The binder covered a surface of a Pseudonocardia anti-sigma factor antagonist where a hydrophobic patch of leucines, valines and an isoleucine met a more polar stretch of serines and an asparagine. A loop phenylalanine and several acidic side chains completed the site.

Target sequence: MDPLPRPGPPLSPLALSAQRAGEALVVSVAGELDSATTPELEALLDRHRLPAPRHLVLDLAGITFVSSAGVNLLVEMADVPAHGPALHLAGTQNRVVSRLLEITGLTGVFCLHPTVEDALAEI

Starting minibinder, 94 residues: MDDADRYRRRASLKFRARMGLFRYQLDIMFDAGEDPDLLKRFLKQLEELEREFEDLEDDPGGDPDDFDDIFDKIQKILDEFDRAFKDFLRRRRR

The two are predicted to dock like this:
Amino acid sequence: MDPLPRPGPPLSPLALSAQRAGEALVVSVAGELDSATTPELEALLDRHRLPAPRHLVLDLAGITFVSSAGVNLLVEMADVPAHGPALHLAGTQNRVVSRLLEITGLTGVFCLHPTVEDALAEI
Amino acid sequence: MDDADRYRRRASLKFRARMGLFRYQLDIMFDAGEDPDLLKRFLKQLEELEREFEDLEDDPGGDPDDFDDIFDKIQKILDEFDRAFKDFLRRRRR
Repeated sequence: MDPLPRPGPPLSPLALSAQRAGEALVVSVAGELDSATTPELEALLDRHRLPAPRHLVLDLAGITFVSSAGVNLLVEMADVPAHGPALHLAGTQNRVVSRLLEITGLTGVFCLHPTVEDALAEI
Repeated sequence: MDDADRYRRRASLKFRARMGLFRYQLDIMFDAGEDPDLLKRFLKQLEELEREFEDLEDDPGGDPDDFDDIFDKIQKILDEFDRAFKDFLRRRRR
């Protein structure tokens, strides 16, 4: 048993992780994506800018809320055809995600996949 | 390839998507009986910026800096609205 770890300050309402899978960067995004938390995702993407991935897979299975600031960031990531990675969204069975896409009219804008495995299989 | 055309398409897409979300959330708050004067102020502010955006969108020589200026104003208002909507959701959790 390791008693040394203790809780730090309150965790961000956004939980992020990143892993490389071949030419893809897979980023898991869970919790709330809004104006207070989008800088955390942007900072993570910047830290993983090099070596440049050909594909970015955002796993949204754990998303609980997306604000207009979150929508803005998602669209910015999708519209980088010449210089950035091709964007894939995974976790489309999450109703928060599917409702967001319907409300914003963005369903046709993204490459959508039920899971990260499905996204990676198409890459 | 015309980078200006790509930028304008992205600007239009971001604007349309965010306004769609805003109107959806605004309708929820109106239907729940939230403070209508506050909600009408948000709507009025964003409709004024919407007209400015549409004028720039219709101008083929539109300057990207002018789009950025409008988006900065829109973002400020939507950040305030986002806080109000999240507070509304928190109150309705019960």

The binder's first helix laid Leu13, Ala17, Leu21 and Tyr24 against the hydrophobic patch, while its third helix gathered Phe85, Lys86 and Leu89 around target Phe65. Each candidate was made from the best design so far, the incumbent, and compared with it. None was built or assayed, so all structures and outcomes are computed.

## Candidate 1: R10V and Y24H

Together, R10V and Y24H were predicted to strengthen binding. Arg10, on the binder's first helix, had formed a salt bridge with target Asp79. Valine kept the contact without the charge, and binder Arg6 took over the bridge. His24 rested against target Ile103 as the tyrosine had. Elsewhere, binder Arg18 reached target Val71, and binder Gln75 gained a hydrogen bond to target Ser68. These adjustments may explain the gain, though neither substitution can be credited alone. Both were carried forward in the new incumbent.

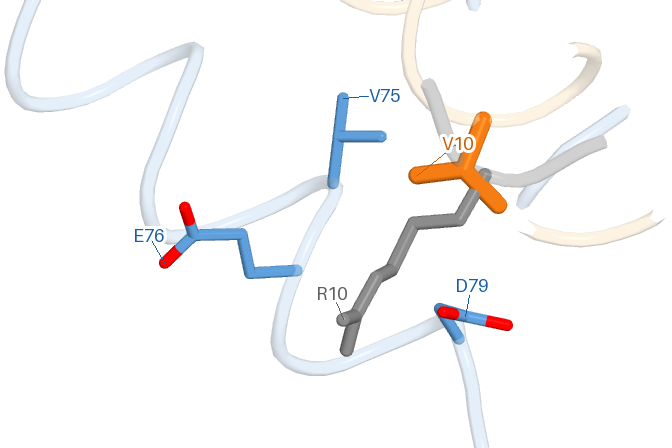
R10V, with the old side chain in gray, the new one in orange, and target Val75, Glu76 and Asp79 in blue. Throughout, dashed lines are the polar contacts of just the one model drawn; the description keeps to bonds found in a majority of the models.

## Candidate 2: L21F and L78Q

With L21F and L78Q, the modelled interface deteriorated sharply. Binder Leu21 had touched target Ser67 and Leu100, and phenylalanine extended that reach to Ser68, Val71, Ile103 and Thr104. On the third helix, Gln78 added a hydrogen bond to target Ser68. However, binder Leu13, Lys14 and Arg18 lost their packing against target Val75, Glu76 and Ser68, respectively, so the larger ring may have unseated the first helix. The incumbent stayed.

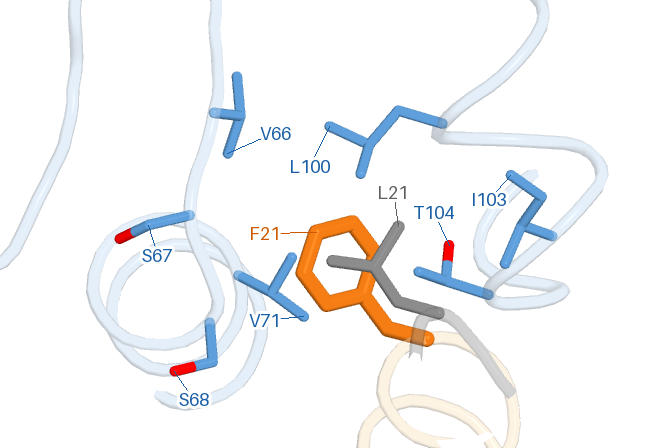
L21F among target residues including Ser67, Val71, Leu100 and Ile103.

## Candidate 3: R83H and D87I

The pair R83H and D87I left predicted binding about the same. Neither third-helix position had a steady contact with the target before or after, which probably explains why removing their charges mattered so little. The pair was not kept.

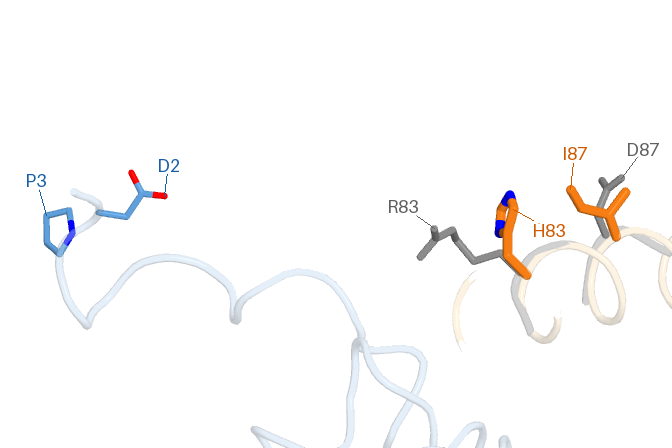
R83H and D87I, shown with target Asp2 and Pro3.

## Candidate 4: V10W and K86Y

The candidate carrying V10W and K86Y ranked lower and was dropped. Where valine had touched only target Asp79, tryptophan hydrogen-bonded to it and spread onto Val75, Ala78 and Val109, while binder Leu13 lost target Val75 and Leu106. Binder Lys86 had formed salt bridges with target Glu32 and Asp34 and lain against Phe65, but the uncharged tyrosine only grazed Glu32. Either lost charge pairing or crowding by tryptophan could account for the result.

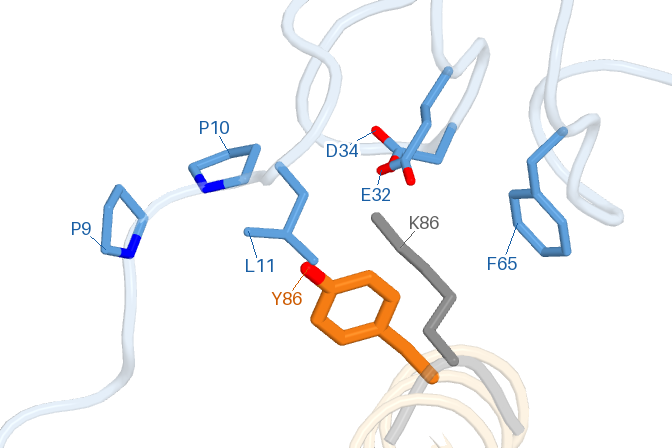
K86Y, shown with target residues including Glu32, Asp34 and Phe65.

## Candidate 5: L21F and F85Y

Combining L21F with F85Y was computed to be unfavorable. Binder Phe21 kept target Ser67 and Leu100 and added Val66, Ser68, Val71 and Thr104, while binder Tyr85 preserved the contact with target Phe65. Binder Asp82 even gained a hydrogen bond to target Ser67. Yet the first helix again seemed to pay for the ring, as Leu13 lost target Val75 and Arg18 lost target Ser68 and Val71. Neither substitution was retained.

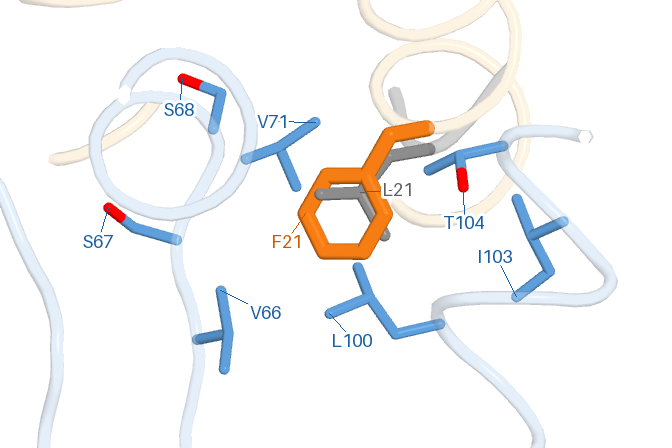
L21F beside target residues including Val66, Ser68, Val71 and Thr104.

## Candidate 6: A17M and L89A

A17M and L89A were predicted to weaken binding greatly, and the incumbent stood. Binder Ala17 had sat against target Leu106. Methionine also reached Thr104 and Gly105, but binder Leu13 came away from target Leu106 and Val109, suggesting too little room for a long side chain. On the third helix, Ala89 gave up leucine's contact with target Phe65, and Gln75 lost its hydrogen bond to target Ser68.

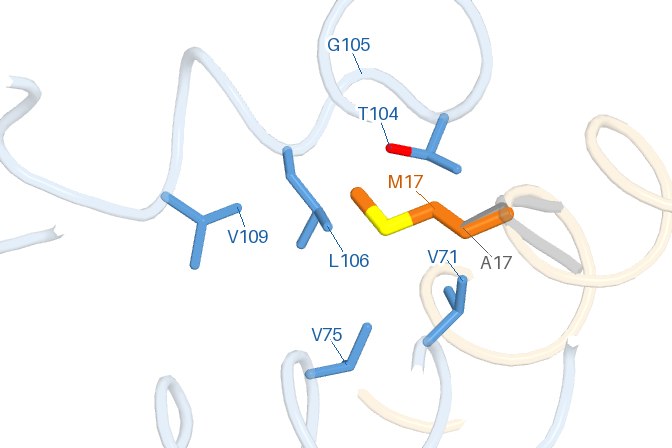
A17M among target residues including Thr104, Gly105 and Leu106.

## Candidate 7: L21F and R83L

Pairing L21F with R83L produced a candidate that ranked far lower and was discarded. Phenylalanine again covered more of the hydrophobic patch than leucine, and binder Leu13, Lys14 and Arg18 lost the same packing as in candidate 2, although Lys14 gained a salt bridge with target Asp79. Binder position 83 had no steady target contact with either side chain, making the ring the likelier cause. More contact at one position can evidently cost contact at its neighbors.

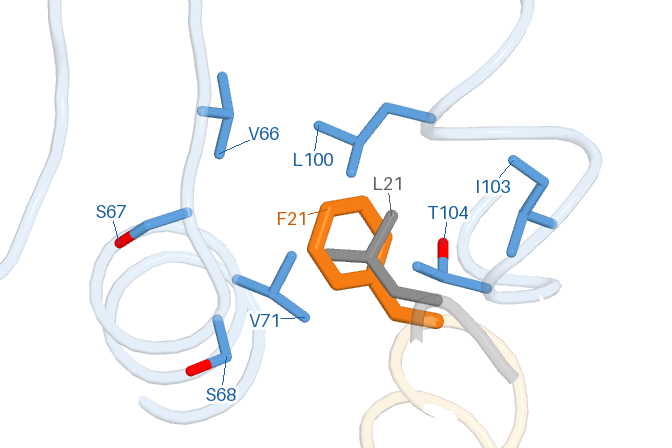
L21F, shown with target residues including Ser68, Leu100, Ile103 and Thr104.

## Candidate 8: K14E and L21F

The design with K14E and L21F was expected to be a much weaker binder and was set aside. It could not be placed reliably on the target, so its contacts are unknown. In the incumbent, Lys14 lay against target Asn72 and Val75 and formed a salt bridge with Glu76. Glutamate would turn that attraction into repulsion, plausibly compounding any crowding at binder position 21.

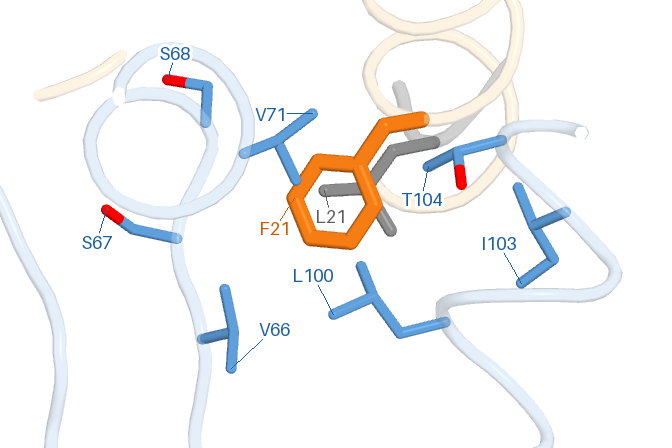
L21F, with target Ser67, Val71 and Leu100 among the residues drawn.

## Candidate 9: A17I and D79H

A17I with D79H was computed to be highly unfavorable, and neither was kept. No dependable binding arrangement emerged. The binder's own Asp79 had only brushed target Ser35 and Ala69, whereas its Ala17 rested on target Leu106. Isoleucine branches close to the backbone and may not fit there, though the histidine cannot be cleared of a role.

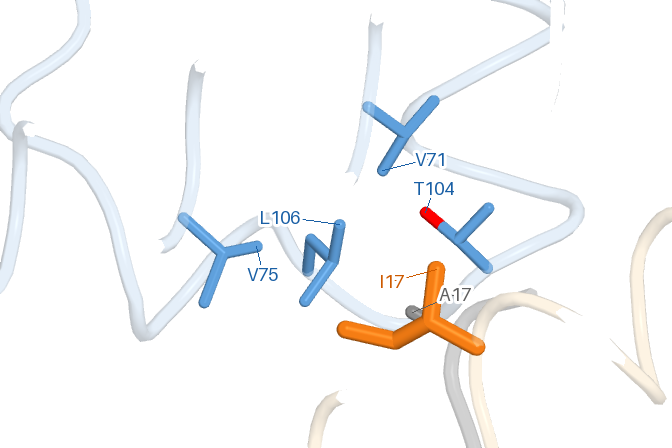
A17I, shown with target Val71, Val75, Thr104 and Leu106.

## Candidate 10: L21N and Q75T

After L21N and Q75T, the modelled interface deteriorated badly, leaving the incumbent in place. Binder Asn21 touched target Val71 instead of Ser67 and Leu100, bringing a polar amide to a largely greasy surface. The short Thr75 lost glutamine's hydrogen bond to target Ser68 and its contact with Ala69. Binder Arg18 traded target Val71 for a hydrogen bond to the Ser68 backbone. Both substitutions plausibly contributed.

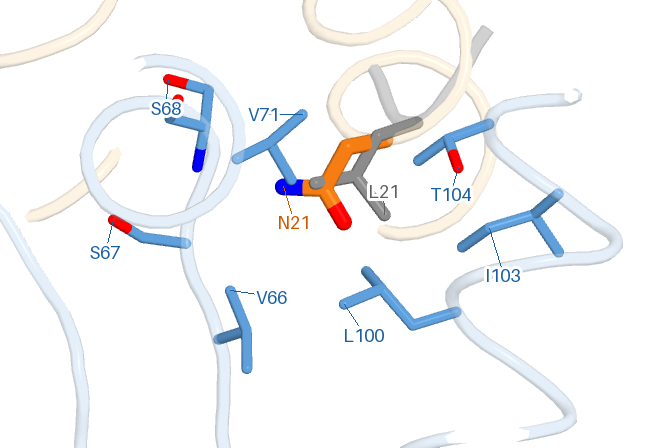
L21N among target residues including Ser67, Val71 and Leu100.

## Candidate 11: E80I and D87Y

Introducing E80I and D87Y left the ranking essentially unchanged. Neither the original acids nor their replacements on the third helix engaged the target steadily, so the added hydrophobic surface apparently had nothing to cover. The incumbent was retained.

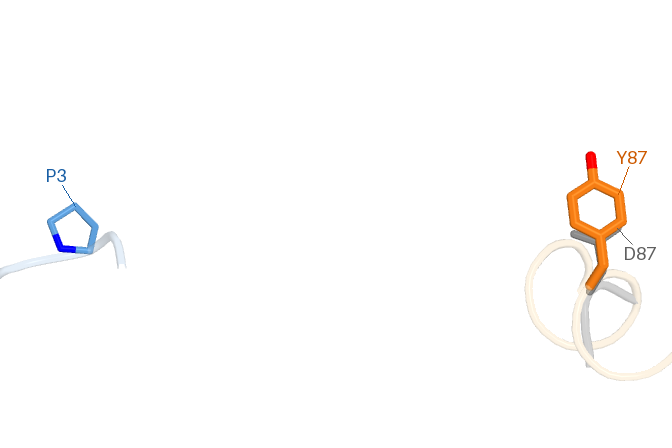
D87Y, shown with target Pro3.

## Candidate 12: H24Y and K86A

H24Y and K86A were predicted to weaken binding and were not adopted. The restored tyrosine touched target Ile103 just as histidine had. Alanine, however, offered nothing in place of lysine's salt bridges with target Glu32 and Asp34 or its contact with Phe65, which seems the likelier cost. Binder Arg18, Gln75 and Asp82 also lost interactions with target Val71, Ser68 and Ser67, respectively.

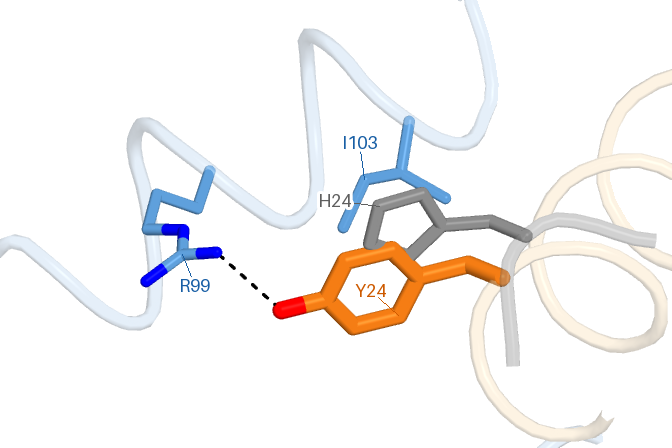
H24Y beside target Arg99 and Ile103.

## Candidate 13: A17I and K86Y

With A17I and K86Y, the candidate ranked far below the incumbent and was dropped. Its position on the target was too uncertain to read contacts from. By inference, it combined bulk where binder Ala17 had met target Leu106 with the loss of the positive charge facing target Glu32 and Asp34.

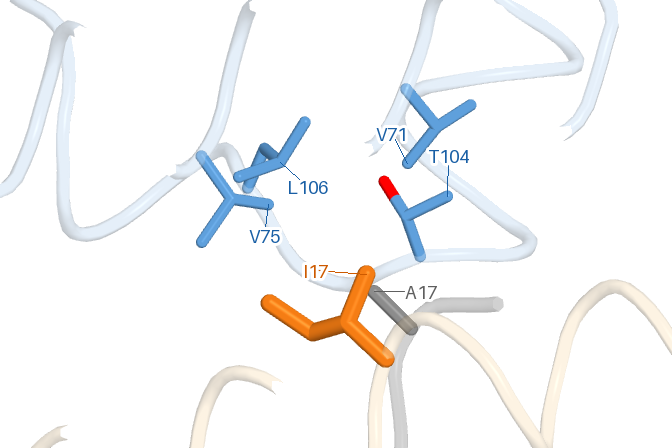
A17I, with target Val71, Val75, Thor104 and Leu106 drawn.

## Candidate 14: L78V and K86N

The substitutions L78V and K86N were computed to be strongly unfavorable and went no further. Both shortened third-helix side chains. Leu78 had leaned on target Ser68, but valine only skimmed Ser68 and Ala69. Asn86 formed no salt bridge and scarcely reached target Asp34 and Phe65. Binder Lys14, Arg18 and Gln75 lost interactions too, suggesting that the loosening spread across both helices.

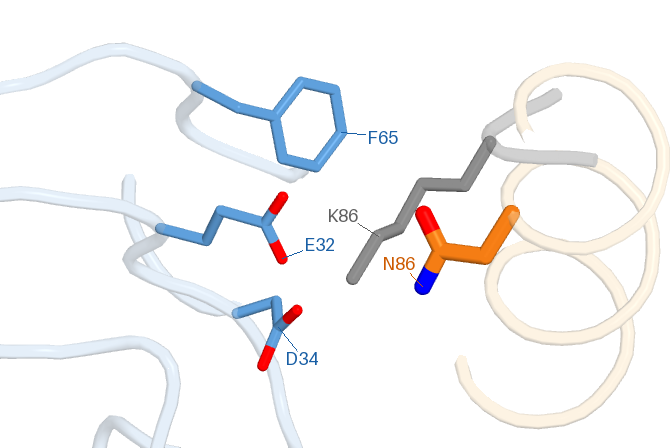
K86N, shown with target Glu32, Asp34 and Phe65.

## Candidate 15: L89A and R90Q

L89A with R90Q ranked about level with the incumbent, which stayed. Binder Ala89 again lost the contact with target Phe65, while Gln90 grazed target Glu32 where arginine had made no steady contact. Leu89 therefore looked dispensable, which points to methionine at binder position 17 as the likelier problem in candidate 6.

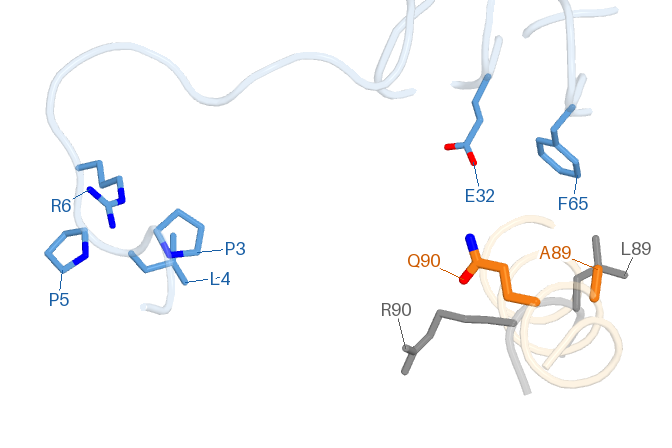
L89A and R90Q, shown with target residues including Glu32 and Phe65.

## Candidate 16: K14F and L78R

The candidate bearing K14F and L78R was expected to be a far weaker binder and was rejected. No trustworthy bound structure resulted, so only the old contacts offer clues. Phenylalanine could not replace the salt bridge from binder Lys14 to target Glu76, and a long, charged arginine may have fitted poorly where binder Leu78 met target Ser68.

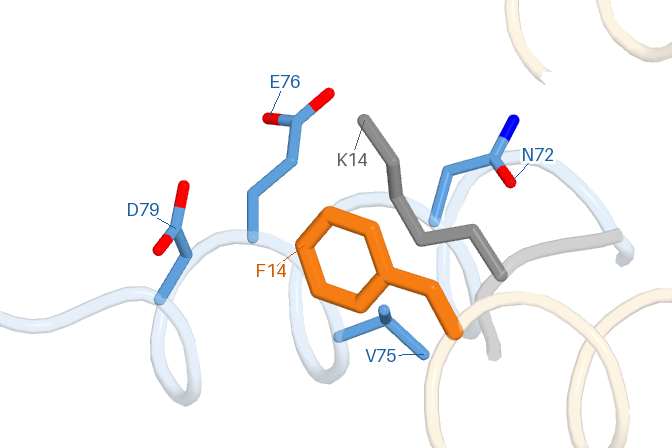
K14F, shown with target Asn72, Val75, Glu76 and Asp79.

## Candidate 17: R18T and G20A

With R18T and G20A, the modelled interface improved, and both entered the new incumbent. Binder Thr18 kept arginine's contacts with target Ser68 and Val71 but released Asn72, which gained a hydrogen bond from binder Gln75. Binder Ala20 lightly touched target Ile103 and Thr104, where glycine had brushed only Ile103, and binder Leu21 lost target Ser67. The compact threonine may have made room for the glutamine, and alanine generally steadies a helix better than glycine, but their effects were not separated.

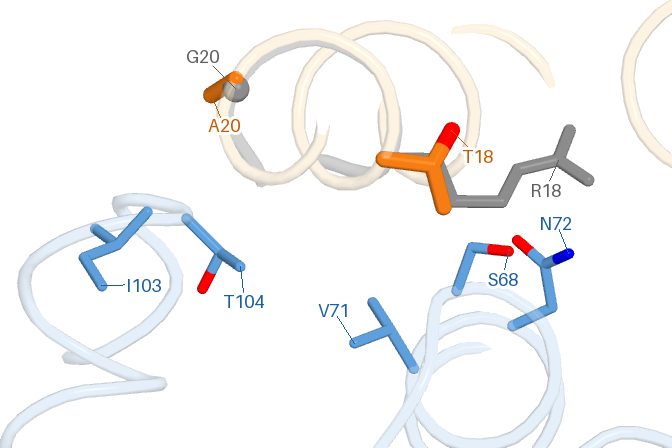
R18T and G20A, shown with target Ser68, Val71, Asn72, Ile103 and Thr104.

## What this target wants from a binder

Candidate 17 was the best design overall, ranking above the start with R10V, R18T, G20A and Y24H.

Final sequence: MDDADRYRRVASLKFRATMALFRHQLDIMFDAGEDPDLLKRFLKQLEELEREFEDLEDDPGGDPDDFDDIFDKIQKILDEFDRAFKDFLRRRRR

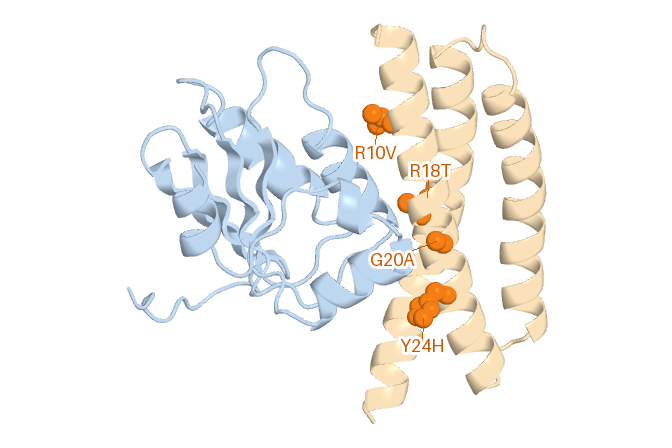
The whole final complex, with the target in pale blue, the binder in pale orange and the side chains that differ from the start as orange spheres.

Because substitutions came in pairs, preferences at single positions remain inferences. On the binder's first helix, the predictions favor a close hydrophobic fit: Leu13 against target Val75, Leu106 and Val109, a small Ala17 against target Thr104 and Leu106, and Leu21 against target Leu100 and Ile103. Compact Val10, Thr18 and Ala20 suited this face, along with His24.

They also favor positive charges opposite the target's acids, with binder Arg6 meeting target Asp79, binder Lys14 meeting target Glu76, and binder Lys86 meeting target Glu32 and Asp34. On the third helix, Gln75 and Asp82 supplied hydrogen bonds to target Ser68, Leu78 rested against it, and Phe85 covered target Phe65. Binder positions 80, 83, 87, 89 and 90 tolerated change without gain, although Arg90 paired with target Glu32 in the final model.

The predictions argue against bulk at binder position 17, phenylalanine or asparagine at 21, and replacing Lys14, Leu78 or Lys86, since every candidate with such a change ranked lower. They favor side chains sized to let both helices settle on the target together, with the surrounding salt bridges intact.